# Design review: a minibinder against fungal ATP synthase subunit delta

The target is the mitochondrial ATP synthase subunit delta from fungi.

Target sequence: MFSLRFARPAFRAGATALRAPLSQRTYATAVADKLKLSLVLPKETIYKSADVVQVNIAAESGDMGILSSHVPSIEQLRPGLIEIIEEGGQTKKFFLAGGFAVMQPDSNLNINAVEGFPLEDFSADAVKSQLAEAQRLATGTGSEKEIAEAKVQVEVLESLQASLK

Starting minibinder: SIKEELKELREELEEIMQEIFALADALAELDDLEEEAEEKGDKEEAEKYKKEFEEVYEALMEAVEAYIAVKRLIEKLEKKQ

Here is the predicted structure of the unmutated complex.
């Protein structure tokens, strides 16, 4: 009775109705030789069930590479680089400001990010300048909220700067 | 007992995990439905699925947060054994 059941989504009835047709489509008996990636932001979907070879993520538990053979798991993401190795050997790099990764039993990987951008969209010089300003604010005389926000910005910008090198 | 509490929490963790998988499947289905509606030029239907997608997205985030919280509680109790 005192479990976390009260934190469960109120949307369960609707999701259950949608699940029934999909559960018949998730044929786990098929050997899933291909990893299928869905990379979703609040405002757009970057990959939608796309066949990929491997996805490298920066999980809170540690950096990891995900292949089609990966066991089912749920990982919280640190602000950091995600690398997507596509069929044909091309690599796409995105910087994610946090989120989570859901590795399902049917070799579907769902990554839901708070924010994310292609790595090439960032300017190393702009990141360096913003990092210096965030570091100044994090050690400055602002309110507790302003200092805490600046410390979060420093963490994100340090990770981004490292990813651009 | 701690042993009984751990058993209950592990069962809860498994239930939340299955719910997370279902919500992820629902997101994929809603994406497909929105795309199909857009291809038909049915803007009202597409907007309906987009709003449902956003609701399921938030439900998925809440379920993941609950999963992590239960997992951390299990880890704390295991250290007491």
């Amino acid at each position: 009775m005192f479990s976390l059941r009260f934190a469960r989504p109120a949307f369960r009835a609707g999701a259950t109705a949608l699940r029934a047709p999909l559960s018949q489509r998730t044929y786990a008996t098929a050997v899933a030789d291909k990893l299928k990636l869905s990379l979703v932001l609040p405002k757009e979907t970057i990959y939608k069930s796309a066949d990929v070879v491997q996805v490298n993520i920066a999980a809170e538990s540690g950096d990891m590479g995900i292949l089609s053979s990966h066991v089912p798991s749920i990982e919280q993401l640190r602000p950091g680089l995600i690398e997507i190795i596509e069929e044909g050997g091309q690599t796409k790099k995105f910087f994610l400001a946090g989120g989570f990764a859901v590795m399902q039993p049917d070799s579907n990987l769902n990554i839901n990010a708070v924010e994310g951008f292609p790595l090439e969209d960032f300017s190393a010089d702009a990141v360096k300048s913003q990092l210096a300003e965030a570091q100044r604010l994090a050690t400055g005389t602002g309110s507790e909220k302003e200092i805490a926000e600046a410390k979060v910005q420093v963490e994100v910008l340090e990770s981004l700067q490292a990813s651009l090198k | 007992s701690i042993k009984e509490e751990l058993k209950e929490l592990r069962e809860e963790l498994e239930e939340i995990m299955q719910e997370i998988f279902a919500l992820a499947d629902a997101l994929a289905e809603l994406d497909d439905l929105e795309e199909e509606a857009e291809e038909k030029g049915d803007k009202e239907e597409a907007e309906k699925y987009k709003k449902e997608f956003e609701e399921v997205y938030e439900a998925l985030m809440e379920a993941v947060e609950a999963y992590i919280a239960v997992k951390r509680l299990i880890e704390k109790l295991e250290k007491k054994q």

Nothing here rests on measurement; every structure and every effect on binding is predicted.

## 1. E15D

With E15D in helix 1, the binder is predicted to hold the target about as tightly as the starting design. Binder Glu15 forms a salt bridge with target Arg8, while the shorter aspartate finds no stable partner and the pose shifts. The bridge therefore seems dispensable. The starting design stays.

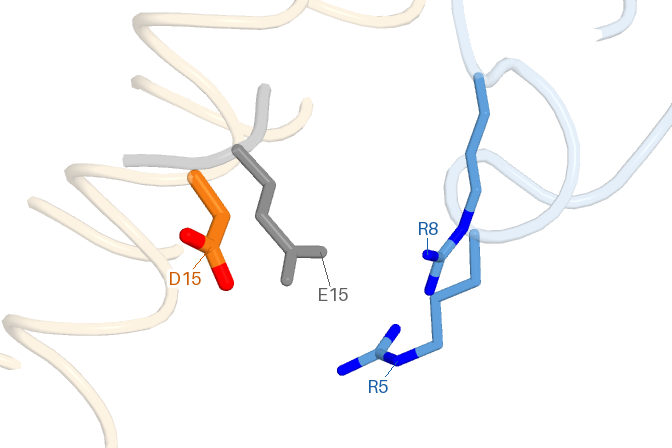
E15D beside target Arg5 and Arg8, with the old side chain gray, the new one orange and target residues blue. Here and below, any dashes link polar atoms that lie close in one sampled model; some don't hold up in repeat predictions, and the text doesn't count them.

## 2. E15S and M17L

Once E15S and M17L are in helix 1, predicted affinity is lower. Before the change, binder Glu15 pairs with target Arg8 and binder Met17 rests on target Ile74; afterwards, the binder cannot be placed reliably. Lost charge or a poorer fit of branched leucine could be responsible, but this step cannot separate them. Both are dropped.

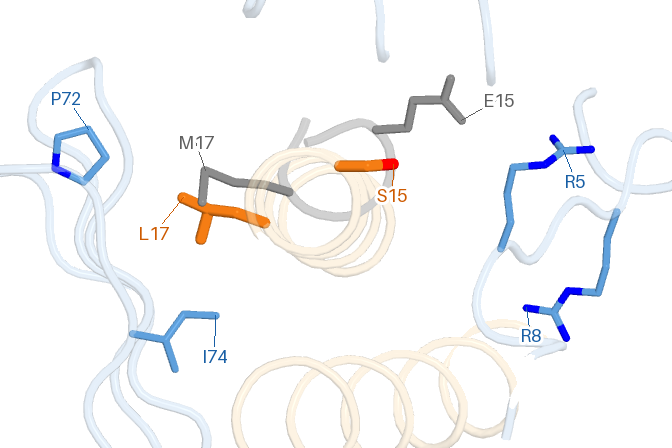
M17L and E15S with target Arg5, Arg8, Pro72 and Ile74.

## 3. E12D

With E12D, predicted binding stays about level. Glu12, in binder helix 1, only grazes target Leu4, and aspartate loses that touch as the pose moves. An acid beside a hydrophobic side chain probably has little to lose. The mutation is not kept.

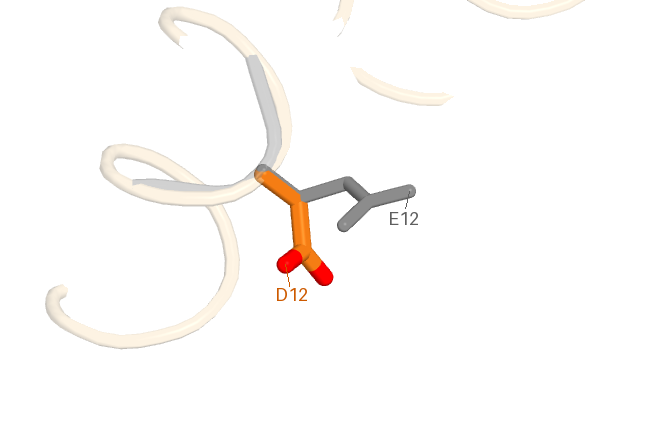
E12D, with the old binder laid onto the new pose and no target residue close enough to draw.

## 4. E12T

The E12T variant is expected to bind much like the starting design. Threonine removes the charge at the same position and makes no lasting contact with target Leu4 in the shifted pose. Neither length nor charge appears important here, and the starting design remains the best design so far.

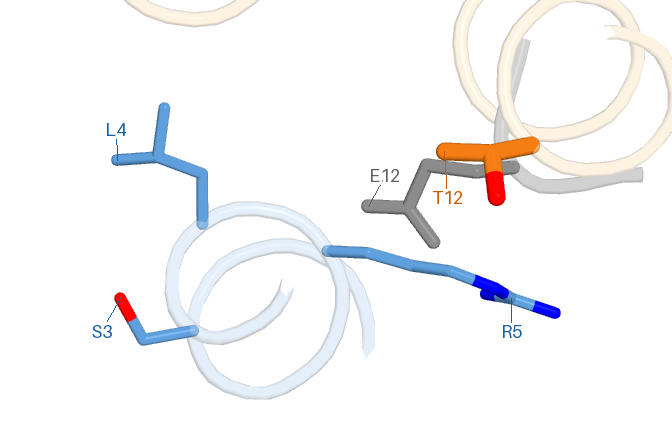
E12T near target Ser3, Leu4 and Arg5.

## 5. V64Q

Once V64Q is in helix 2, computed affinity is higher. Binder Val64 lies against Phe100 on a target strand. The longer glutamine keeps that contact, and its amide reaches target Asn112 to form a hydrogen bond.

The pose also adjusts: binder Glu65 meets target Phe100, and binder Asp25 no longer sits near the like charge of target Asp106. Greater reach and reduced repulsion may both help. V64Q is carried forward.

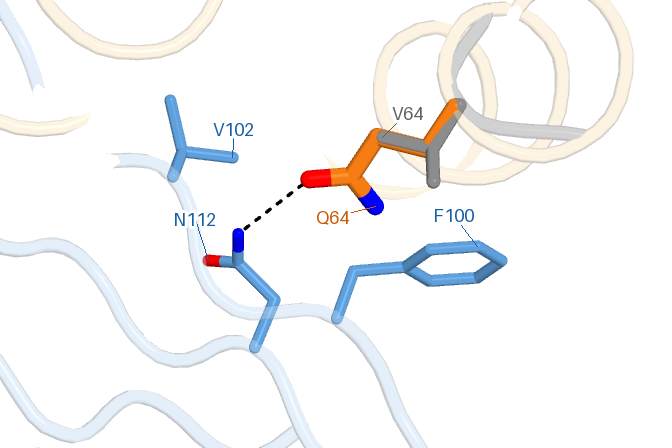
V64Q with target Phe100, Val102 and Asn112, the old binder laid onto the new pose.

## 6. A26V and Q64W

With A26V and Q64W together, predicted binding falls sharply. Binder Ala26, in helix 1, has no consistent target contact, whereas binder Gln64 engages target Phe100 and Asn112. The variant has no dependable pose. Tryptophan may be too bulky for this site, although valine, a poorer helix former than alanine, could also contribute. Neither mutation is retained.

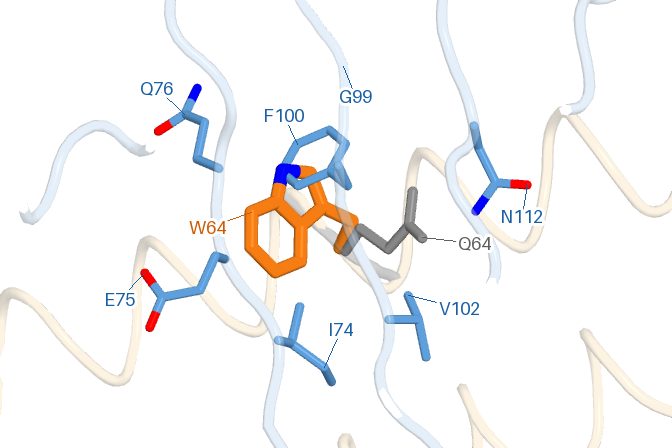
Q64W laid onto the earlier design's pose, among target residues including Ile74, Phe100, Val102 and Asn112.

## 7. E14I and F53A

Carrying E14I and F53A, the binder is predicted to hold the target far more loosely. Glu14 in binder helix 1 has no regular target partner, while Phe53 in helix 2 covers target Val40. Alanine would give up most of that hydrophobic surface, but the variant's placement is uncertain, and this pair does not show which mutation does the damage. Both are discarded.

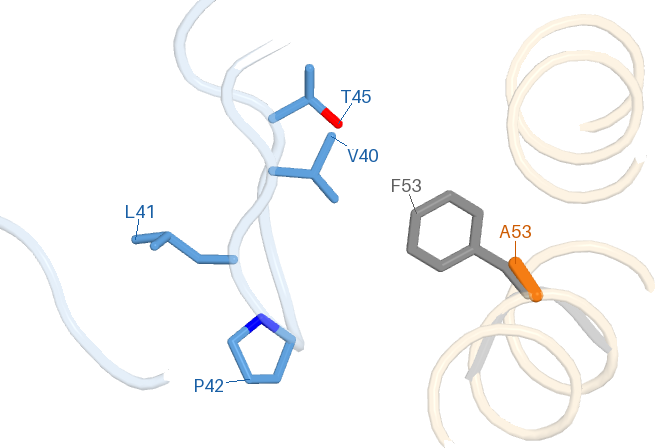
F53A laid onto the earlier design's pose, with target Val40, Leu41, Pro42 and Thr45.

## 8. Y49L

Once Y49L is in helix 2, modelled affinity is essentially unchanged. The pose moves, but neither tyrosine nor leucine steadily touches the target, so the ring seems unnecessary for recognition. The best design so far still carries V64Q alone.

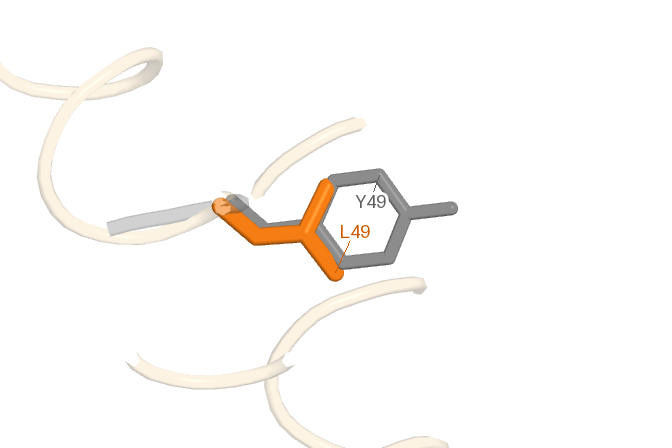
Y49L, with the old binder laid onto the new pose and no target residue within drawing range.

## 9. E14I

With E14I alone, predicted binding drops steeply. No reliable pose emerges, and the contacts do not explain why, since binder Glu14 has no steady hold on the target. The glutamate may support the binder's own helical structure. This mutation could account for the loss in step 7, leaving the effect of F53A unknown. Glu14 stays.

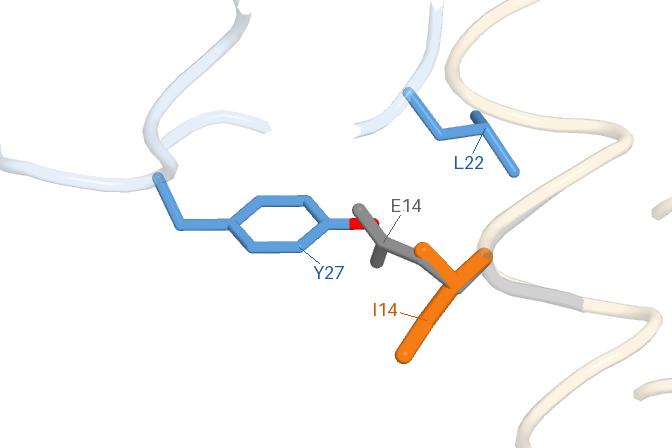
E14I laid onto the earlier design's pose, with target Leu22 and Tyr27.

## 10. Q64L

The Q64L variant is predicted to bind more tightly than the best design so far. Leucine gives up the hydrogen bond to target Asn112, keeps target Phe100 and adds target Ile74. As the pose shifts, binder Tyr57 loses its packing against target Asn112, and binder Glu65 leaves Phe100.

Glutamine and leucine both extend farther than the original valine, which suggests that moderate reach helps, with a nonpolar tip better suited to this hydrophobic patch. Q64L is carried forward.

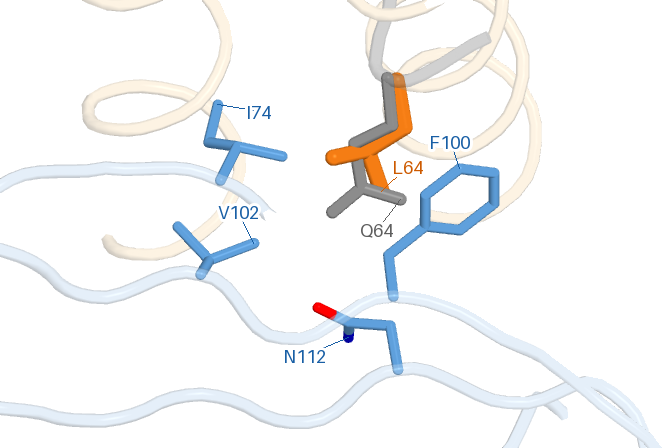
Q64L with target Ile74, Phe100, Val102 and Asn112.

## 11. I20V and Y57N

Once I20V and Y57N are in the sequence, expected affinity is about the same. In helix 1, valine preserves binder Ile20's contacts with target Ile74 and Val102. In helix 2, binder Tyr57 lies across target Val40, Leu41 and Pro42 and hydrogen-bonds to the backbone of Val40 and Ala113; asparagine instead bonds only to the Leu41 backbone.

In the altered pose, binder Met61 gains target Asn112 and binder Leu64 gains target Val102, while binder Asp31 loses its salt bridge to target Lys48. These changes may offset one another. Neither mutation is kept.

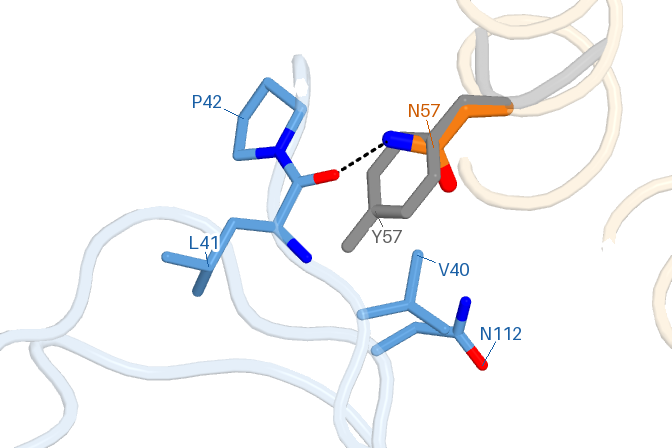
Y57N with target Val40, Leu41, Pro42 and Asn112, the old binder laid onto the new pose.

## 12. Y57F and R72K

With Y57F and R72K in helix 2, predicted binding holds roughly steady. Lacking the hydroxyl, binder Phe57 makes no hydrogen bonds to the target backbone, but in a shifted pose it still covers target Val40, Leu41 and Pro42 and adds Asn112. Binder Arg72 hydrogen-bonds to target Gln76, which lysine merely brushes. These bonds seem either modest in value or compensated by packing. Both mutations are set aside.

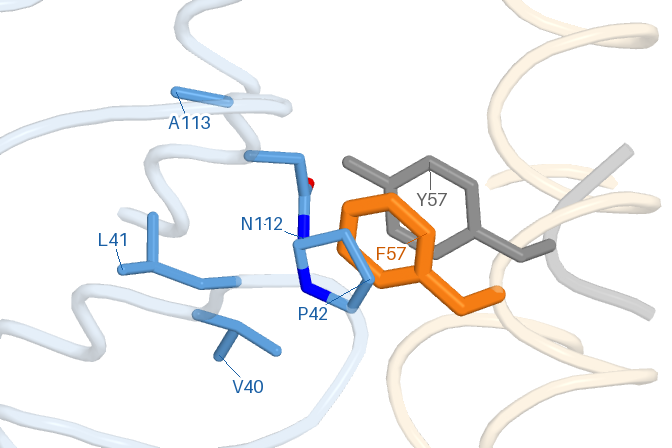
Y57F with target Val40, Leu41, Pro42, Asn112 and Ala113.

## 13. K71R

Given K71R in helix 2, the binder is modelled to hold the target much as the best design so far does. Binder Lys71 skims target Ile74 and Glu75, whereas arginine hydrogen-bonds to the Ile74 backbone. The pose moves, and binder Tyr57 regains target Asn112. Why the added contacts bring no clear benefit is not apparent. Lys71 stays.

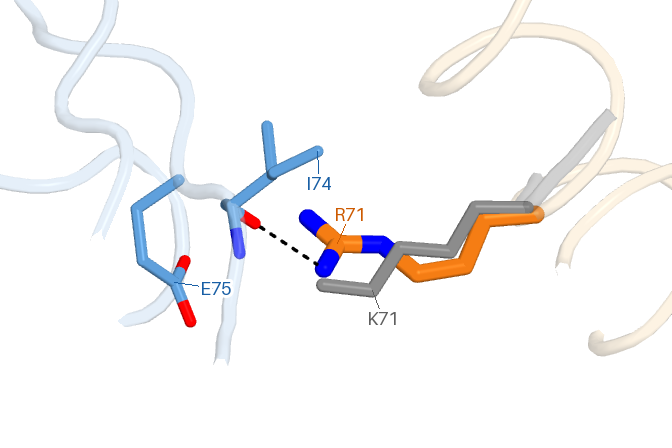
K71R beside target Ile74 and Glu75.

## 14. E52R

Once E52R is in helix 2, predicted affinity is about unchanged. Neither side chain has a lasting target partner, which probably explains why reversing the charge is tolerated. The pose shifts and binder Met17 leaves target Ile74 at no evident cost. The mutation is not adopted.

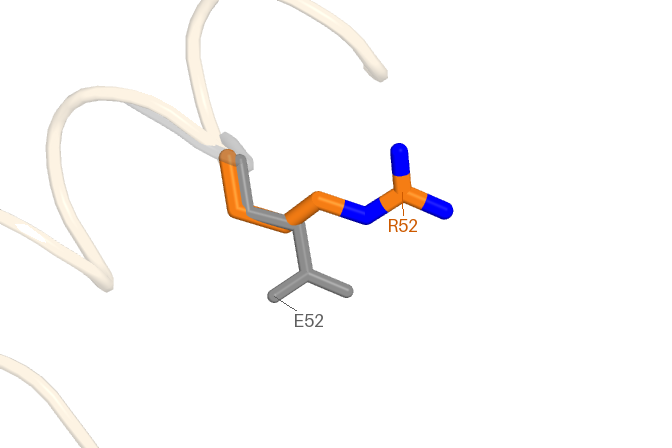
E52R, with no target residue near enough to show.

## 15. A24Q and E34R

With A24Q and E34R in helix 1, predicted binding goes up. Binder Ala24 scarcely reaches target Gln104 and Asn110. Glutamine spans the gap, lying against target Val102 and Asn110 and hydrogen-bonding to Gln104 and Asn112. Its amide can both donate and accept hydrogen bonds, which suits these polar neighbors. Binder position 34 has no stable target contact before or after.

In the new pose, binder Phe53 gains target Pro42 and binder Leu60 gains target Asn112. Binder Met17 leaves target Ile74, and binder Asp25 and Asp31 lose hydrogen bonds to target Gln104 and Thr45, respectively. The direct new contacts belong to Gln24, but neither mutation is tried alone, so the credit goes to the pair. Both are kept.

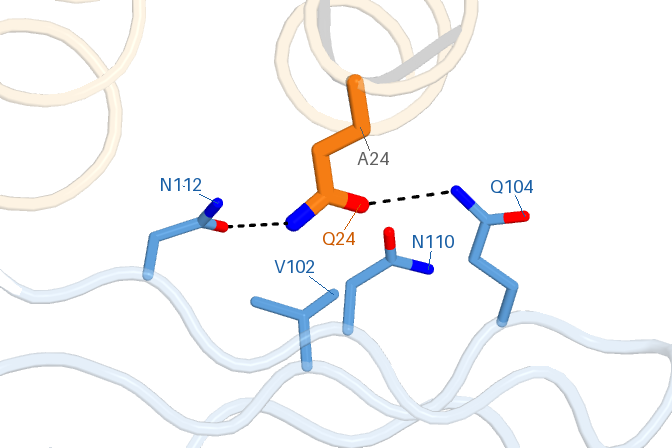
A24Q with target Val102, Gln104, Asn110 and Asn112, the old binder laid onto the new pose.

## The final design and what the predictions favor

The best design overall comes from step 15. It differs from the start by A24Q, E34R and V64L, has a confidently modelled interface and is predicted to bind far better.

Final sequence: SIKEELKELREELEEIMQEIFALQDALAELDDLREEAEEKGDKEEAEKYKKEFEEVYEALMEALEAYIAVKRLIEKLEKKQ

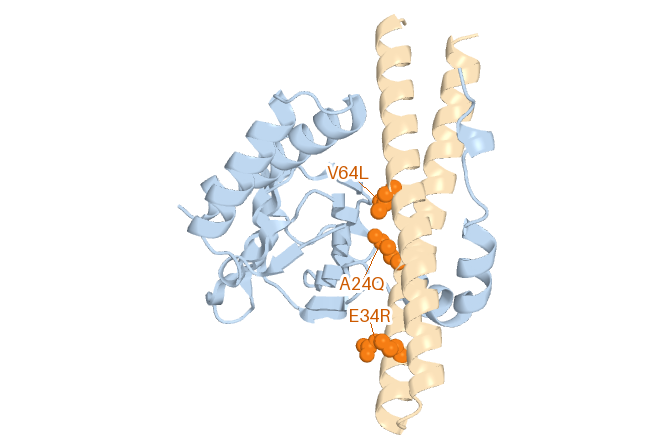
The whole final complex, with the target pale blue, the binder pale orange and side chains that differ from the start as orange spheres.

The predictions favor hydrophobic coverage of the target's strands. Binder Met61, Leu64 and Ile68 gather on target Phe100, binder Ile20 and Phe21 on target Val102, and binder Tyr67 on target Ile74. At binder position 64, a medium-sized nonpolar side chain does best among those tried. Binder Phe53 and Tyr57 cover target Val40 and Pro42, although position 57 accepts phenylalanine or asparagine in the pairs tested.

Beside this patch, the predictions favor glutamine at binder position 24, facing the target's amides and tested only alongside Arg34. Binder acids meet the basic residues: Glu19 pairs with target Arg8, and Asp31 and Asp32 with target Lys48. The single mutations tried at binder positions 12, 15, 49, 52 and 71 offer no clear gain.

The predictions disfavor isoleucine in place of binder Glu14, despite that residue's lack of steady target contact. They also argue against Q64W with A26V and, less strongly, E15S with M17L.